# Tuning a minibinder against a bacterial MmcQ/YjbR protein

The target is a bacterial DNA-binding protein of the MmcQ/YjbR family.

Target sequence: MAKKPEIERRGRSAERAALRHPSLASIEKHLARVRAIALAMPGASERKSHGEPTFFVGKRVFAMMSIDHHEDGRLAVLVPLAEGEQERLLAENPKRYYYPAYVGPSGWVGIHLSRISDAGLKRHVAAAWALVAPKKRPGR

Starting binder: PPENLPLMIAEMVGPTPAGIALLERLKDHGTPEHFRQALELLDDPEFRAHFEGPEDLVREFERRLERHEREAR

Computed backbone of the complex, before any changes:
């Protein structure tokens, strides 16, 4: 049985407040990755929403950064997924994907940016864009 | 709840059972700004068309705003 003596006495809430926060360099690196991919999508724009860099097509969000949100230590991007995909990805790769607060019940996923290639990230962001982009008769 | 939760619903979640459930959580922890944004969202025909009977939520949020405005005078 793991037993831990004095370290536990130092207060776990203080340890959580100090744990695993992404560096500024890492934040800049991964934000640049997401920006390069998301802003290449047709009609995409960026503005801050809920304190995070957020990517829109029309009025809808297709990607939103989650940067140490509420000091959770994460550096991620949130994207919507097609029906059934959230459950599958969470089961198959729980080190890459997590269930985000508030939008998780609607089928969104968080993607840990340090655990996904540029090609994988592009596929998710493009699919997310396609899910939410306006559907009024394009090319009819 | 996030300060702009109704906007998050409109922009990210949409008029789905999950979106309605998030609106209902404002009954417990909502602020006047939450109620104003929620009422604006519930007045949108596209959002309203996706669920039945939002009148209880509308009535609750209207009552909360009226109480707040009386107390702030």
């Amino acid at each position: 049985m793991a037993k831990k003596p004095e370290i536990e006495r130092r207060g776990r809430s203080a340890e959580r407040a100090a744990l695993r926060h992404p560096s500024l360099a890492s934040i800049e690196k991964h934000l640049a990755r997401v920006r390069a991919i998301a802003l290449a999508m047709p009609g995409a724009s960026e503005r801050k929403s809920h304190g995070e860099p957020t990517f829109f097509v029309g009025k809808r969000v297709f990607a939103m950064m989650s940067i140490d949100h509420h000091e959770d230590g994460r550096l991620a991007v949130l994207v919507p997924l097609a029906e059934g995909e959230q459950e599958r990805l969470l089961a198959e790769n729980p080190k890459r994907y997590y269930y985000p607060a508030y939008v998780g019940p609607s089928g969104w996923v968080g993607i840990h940016l340090s655990r996904i290639s540029d090609a994988g990230l592009k596929r998710h962001v493009a699919a997310a864009w396609a899910l939410v982009a306006p559907k009024k008769r394009p090319g009819r | 709840p996030p300060e702009n939760l109704p906007l998050m619903i409109a922009e990210m979640v949409g008029p789905t059972p999950a979106g309605i459930a998030l609106l209902e959580r404002l009954k417990d922890h909502g602020t006047p700004e939450h109620f104003r944004q929620a009422l604006e969202l519930l007045d949108d025909p596209e959002f309203r068309a996706h669920f039945e009977g939002p009148e209880d939520l509308v009535r609750e949020f209207e009552r909360r705003l009226e109480r707040h405005e009386r107390e702030a005078r």

All structures and outcomes here are computed predictions, untested by experiment.

## Trial 1

Problem: What does E69L do in the binder's fifth helix?

Solution: It comes out far behind the starting design, the first incumbent, in the prediction. E69 has no stable contact with the target, yet the variant cannot be placed reliably. The contacts do not explain this.

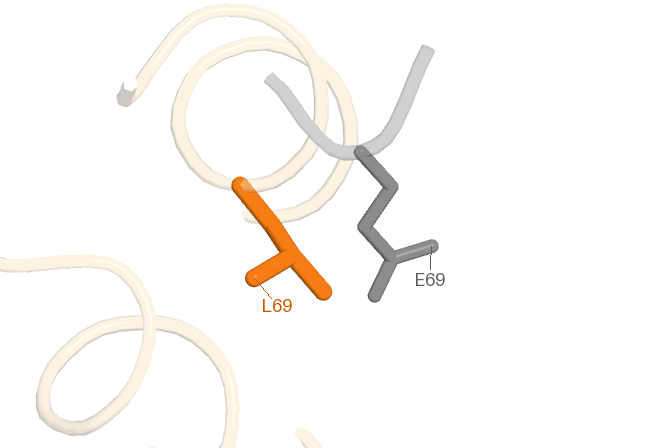
E69L is overlaid on the earlier pose, old side chain gray and new orange, with no target residue (blue in other close-ups) near enough to draw. Only one of the repeated predictions is pictured each time, with dashes for its possible hydrogen bonds; some don't hold up in repeat predictions, and the text doesn't count them.

## Trial 2

Problem: How does the first helix take an aromatic ring, with M12Y?

Solution: The swap underperforms in silico. Binder M12 nestles among target V61, M64, V103 and W108, and with tyrosine the binding pose becomes uncertain. This hydrophobic pocket probably suits a flexible chain better than a rigid ring.

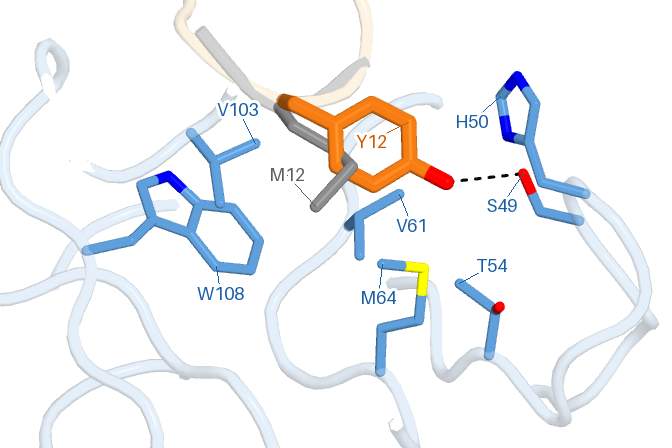
M12Y is shown among target V61, M64, V103 and W108.

## Trial 3

Problem: What follows from pairing N4D with E62R?

Solution: The pair comes out ahead in the prediction and becomes the incumbent. In the binder's opening loop, N4 rests against target H50; aspartate keeps that contact and adds a hydrogen bond. Position 62, in the fifth helix, has no lasting contact either way. The carboxylate's bond to histidine is a plausible cause, though neither swap is tested alone.

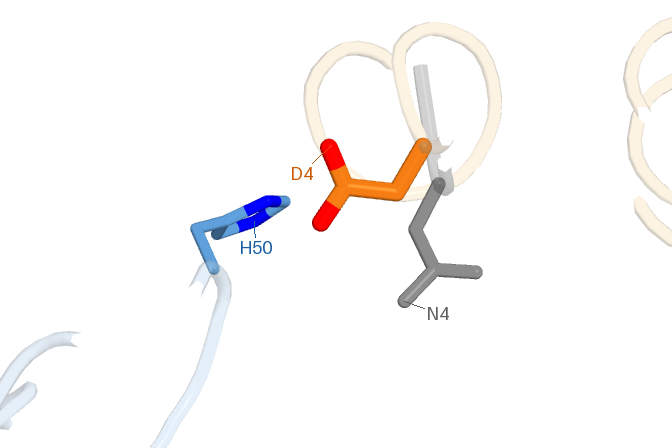
N4D is shown beside target H50.

## Trial 4

Problem: How do L7P, M12F, L22A and D44E fare together?

Solution: They underperform badly in silico, leaving no dependable pose. In the incumbent, L7 lies against target H50, M12 fills the pocket, and L22 and D44 graze target Y102 and K59, respectively. A ring at position 12 may again fit poorly, and proline could distort the first helix, but the blame cannot be divided.

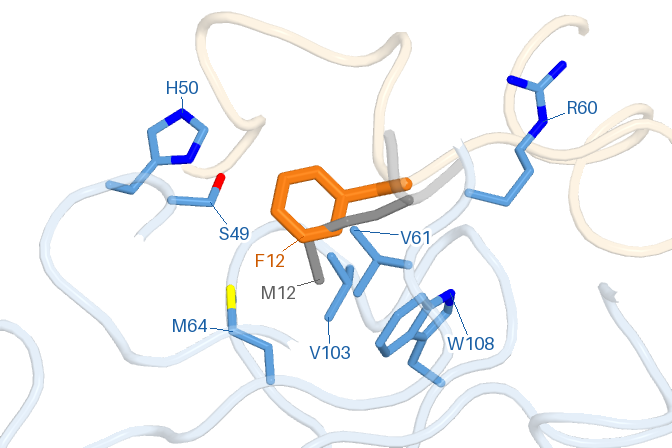
M12F is shown with target V61, M64, V103 and W108.

## Trial 5

Problem: What happens with L7V and E11L in the first helix?

Solution: The variant is expected to be a much weaker binder, and its placement is unresolved. Binder E11 forms a salt bridge with target R47 and hydrogen bonds with target S49 and H50. Leucine's side chain can do neither, which may be the cost, although valine also shortens binder L7's reach toward target H50.

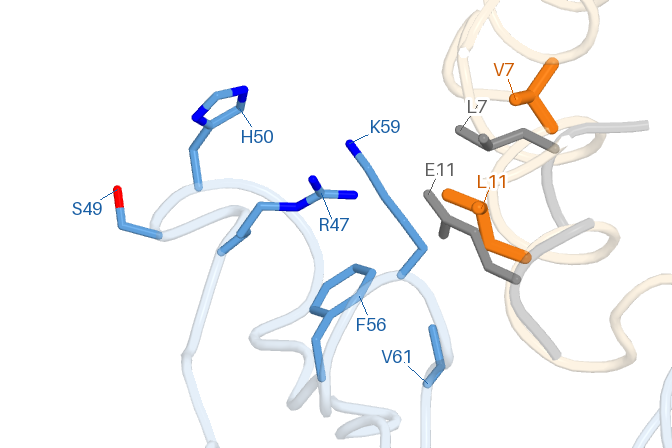
E11L and L7V appear with target R47, S49, H50 and F56.

## Trial 6

Problem: What if the same positions turn positive, with L7K and E11R?

Solution: This design falls behind the incumbent in the prediction. Binder K7 loses touch with target H50. R11 retains the contact with target F56 and the backbone hydrogen bonds to R60 and V61, but puts a positive charge near target R47. Repulsion in place of a salt bridge likely contributes.

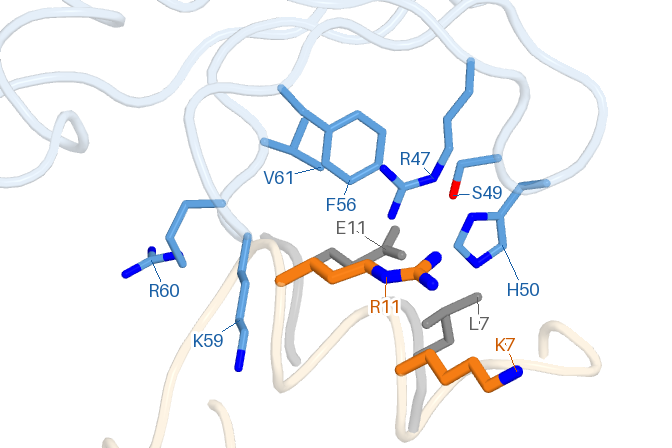
E11R and L7K appear with target R47, H50, F56, R60 and V61.

## Trial 7

Problem: Where do M8H and V13Y leave the design?

Solution: They leave it far behind in the prediction, without a trustworthy pose. Binder M8 leans on target H50 and V103, and binder V13 on target S106. Both flank M12, so rings here might disturb its seating in the pocket; either swap could be responsible.

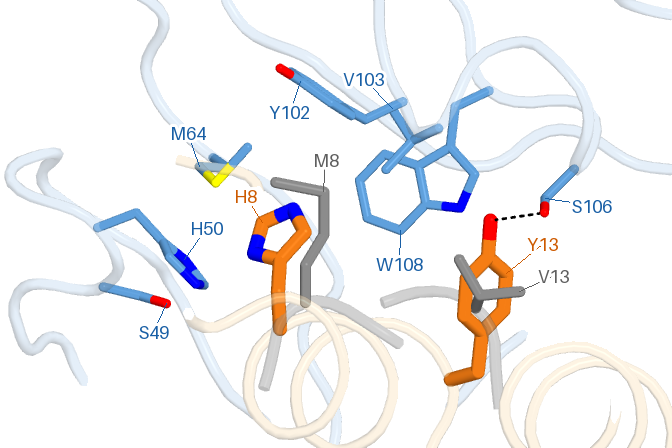
V13Y and M8H are drawn with target H50, V103, S106 and W108.

## Trial 8

Problem: What is the effect of H29R in the second helix?

Solution: It outperforms the incumbent by a wide margin in silico and is kept. Neither residue holds a steady contact with the target, but the binder shifts. Its L26 now meets target Y102, its L41 meets target K59, and its D44 forms a salt bridge with that lysine. Binder P2, L7 and M8 give up contacts with target Y102, H50 and V103, respectively. The benefit appears indirect, perhaps arising from this new seating.

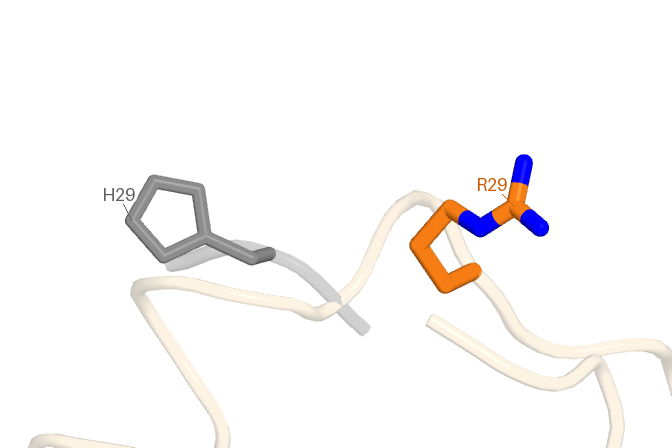
H29R is shown with the old binder overlaid on the new pose and no target residue in drawing range.

## Trial 9

Problem: How does the binder respond to F51D and E52Y, where its fourth helix ends?

Solution: Much weaker binding is expected. Binder F51 and E52 lie against target R60 and K135, respectively, and neither replacement maintains a contact. Binder A49 also loses its backbone hydrogen bond to K135. Aspartate might seem a natural partner for arginine, but a ring may offer it a better surface.

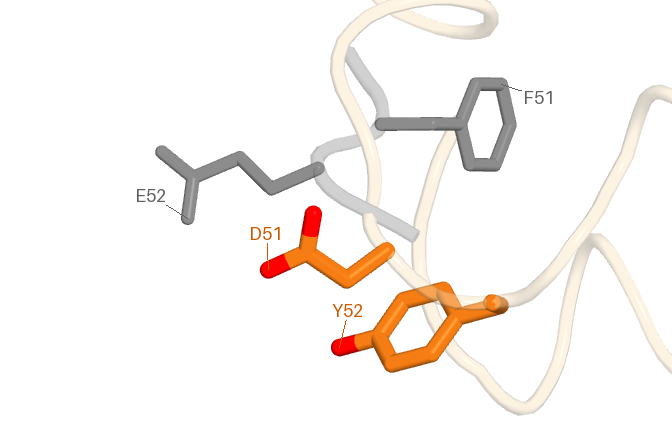
E52Y and F51D are shown with the old binder overlaid on the new pose and no target residue close enough to draw.

## Trial 10

Problem: What comes of the binder swaps D4Y and H50L?

Solution: The pair underperforms heavily in silico. The binder's own H50, in the fourth helix, hydrogen-bonds to the target backbone at V57, K59 and V132. Leucine stays in that site but has no polar side-chain atoms to make those bonds. Meanwhile, binder Y4 loses aspartate's hold on target H50. Either loss could matter.

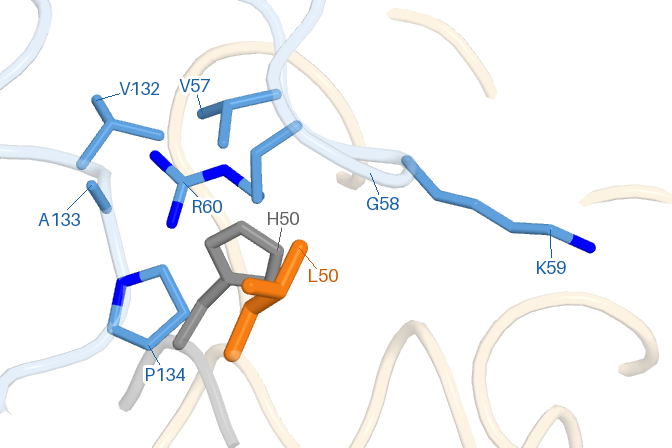
Binder H50L is shown amid target V57, K59, R60, V132 and P134.

## Trial 11

Problem: What do D4H, R25K, E46A and F51L do in combination?

Solution: They come out far behind in the prediction, and the pose moves. Binder H4 only brushes target H50, while positions 25, 46 and 51 lose their respective contacts with target P105 (already faint), K59 and R60. Removing F51 again accompanies a large drop, though its share is unknown.

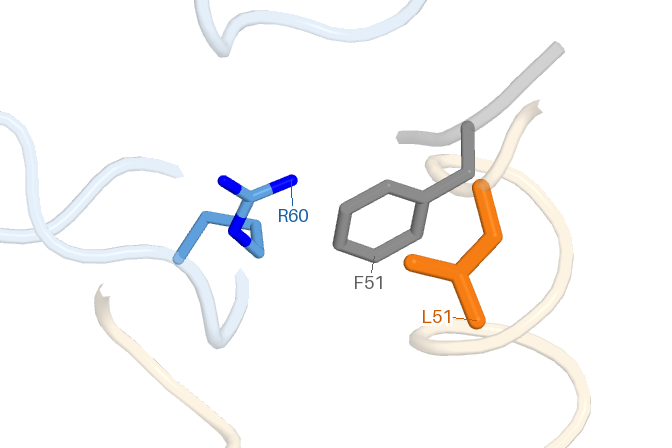
F51L is shown next to target R60.

## Trial 12

Problem: How do P1G and H50S in the binder compare with the incumbent?

Solution: They are expected to give a weaker binder. Position 1 makes no stable contact with either residue. Binder S50 touches target P134 and has a backbone hydrogen bond with R60, but lacks histidine's bonds to target V57, K59 and V132. Serine is probably too short to span the site.

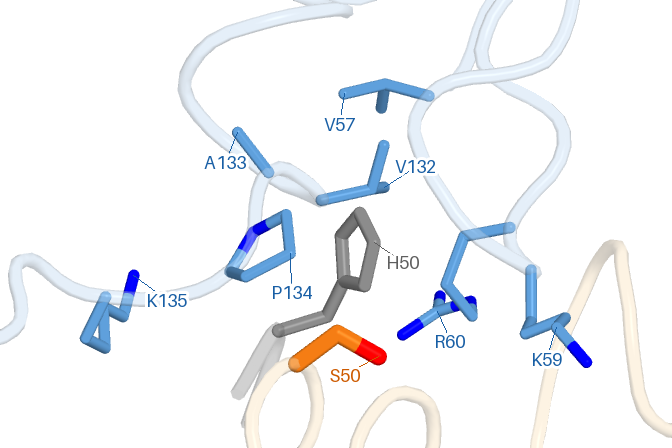
Binder H50S is drawn with target V57, K59, R60, V132 and P134.

## Trial 13

Problem: What results from M8I and A49K, in the first and fourth helices?

Solution: The variant greatly underperforms in silico. Binder I8 still meets target H50, but K49 lacks alanine's backbone bond to target K135. The binder shifts, gaining contacts near its N terminus while L26 leaves target Y102, and L41 and D44 leave target K59. Undoing the contacts that arrived with H29R may explain the drop.

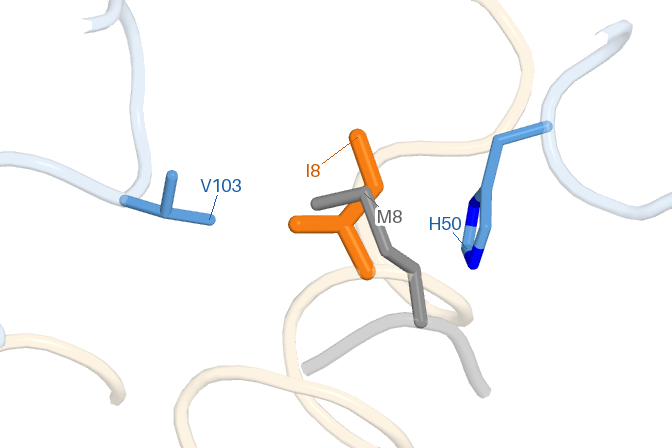
M8I is shown with target H50 and V103.

## Trial 14

Problem: How does the design do with E11D and P54E?

Solution: It comes out ahead in the prediction, and both swaps carry forward. The shorter D11 loses the salt bridge to target R47, but hydrogen-bonds to target H50 and keeps its backbone bond with V61. Binder P2 and L5 gain contact with target Y102, and L7 with target H50, while binder A49 and H50 shed some contacts. Loop position 54 has no steady partner before or after, and which swap helps is unclear.

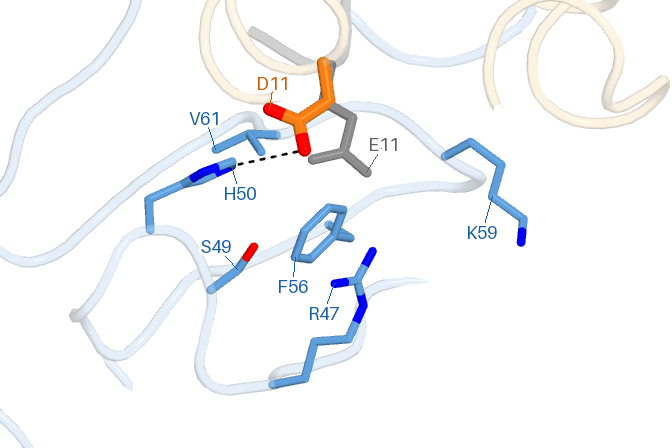
E11D appears with target R47, H50, F56 and V61.

## Trial 15

Problem: What does D44L do in the loop before the fourth helix?

Solution: It makes for a far weaker predicted binder, with no reliable pose. Binder D44 forms a salt bridge with target K59, which leucine cannot do despite its similar size. Since this swap stands alone, it suggests that the carboxylate matters, for charge pairing or perhaps for the loop's shape.

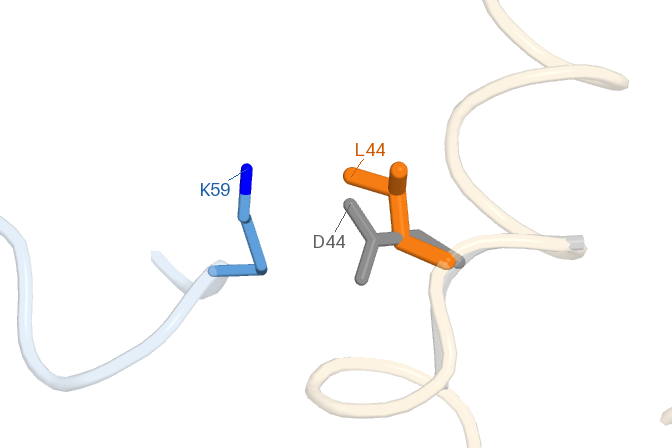
D44L is overlaid on the earlier pose beside target K59.

## Trial 16

Problem: What happens when P6I, D11E, A18S and F47Y arrive together?

Solution: The set outperforms the incumbent in silico and takes its place. Restored E11 regains its salt bridge with target R47, and S18, in the second helix, adds a hydrogen bond to target S106. Binder Y47 lies along target K59 and R60 as phenylalanine does, while position 6 stays without a regular contact. Binder E3 now touches target H50, which D4 holds only by a backbone hydrogen bond. The added polar pairings may help, but no swap earns sole credit.

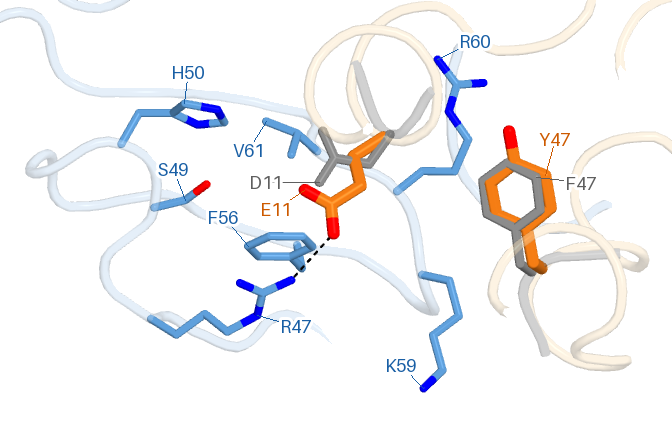
D11E and F47Y are drawn with target R47, F56, K59 and R60.

## Trial 17

Problem: How do E3M and Y47H play out?

Solution: They finish far behind in the prediction. Binder M3 only skims target H50 and H69, whereas E3 rests against the former. Binder H47 keeps target K59 but loses R60, and the hydrogen bond from S18 to target S106 disappears. The smaller ring may cover the two basic side chains less well, though E3M could also contribute.

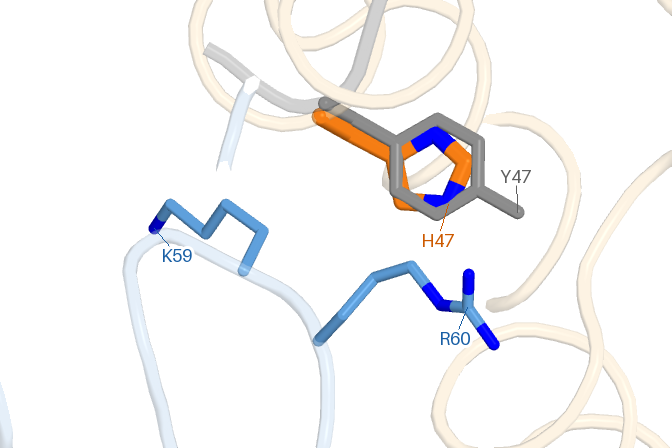
Y47H is shown against target K59 and R60.

## The resulting design

The best design is that of trial 16, which is expected to be a much stronger binder than the start and has a confidently predicted interface. It carries N4D, P6I, A18S, H29R, F47Y, P54E and E62R.

Final binder: PPEDLILMIAEMVGPTPSGIALLERLKDRGTPEHFRQALELLDDPEYRAHFEGEEDLVREFRRRLERHEREAR

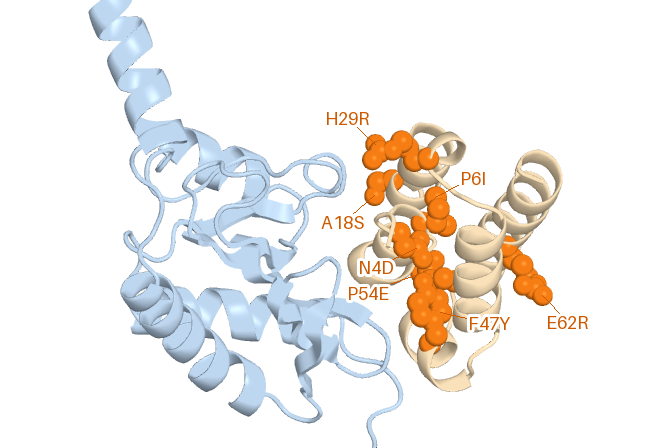
The final complex shows the target in pale blue and the binder in pale orange, with side chains that differ from the start as orange spheres.

## What this target wants from a binder

In the binder's first helix, the predictions favor flexible methionine at 12 for the pocket of target V61, M64, V103 and W108, flanked by M8 and V13. They favor an acid at 11, near target R47 and H50; both glutamate and aspartate appear in improved designs. Small polar residues at binder 4 and 18 can hydrogen-bond to target H50 and S106.

Around target K59 and R60, the predictions favor binder aspartate at 44, phenylalanine or tyrosine at 47, phenylalanine at 51, and histidine at 50 to bond with the target's backbone. Arginine at 29 is strongly favored despite having no steady contact.

They disfavor rings at binder 12, leucine or arginine at 11, leucine at 44 or 69, and the tested replacements for H50 and F51. Only positions 12, 29, 44 and 69 are tested by lone swaps, so the other preferences are more tentative.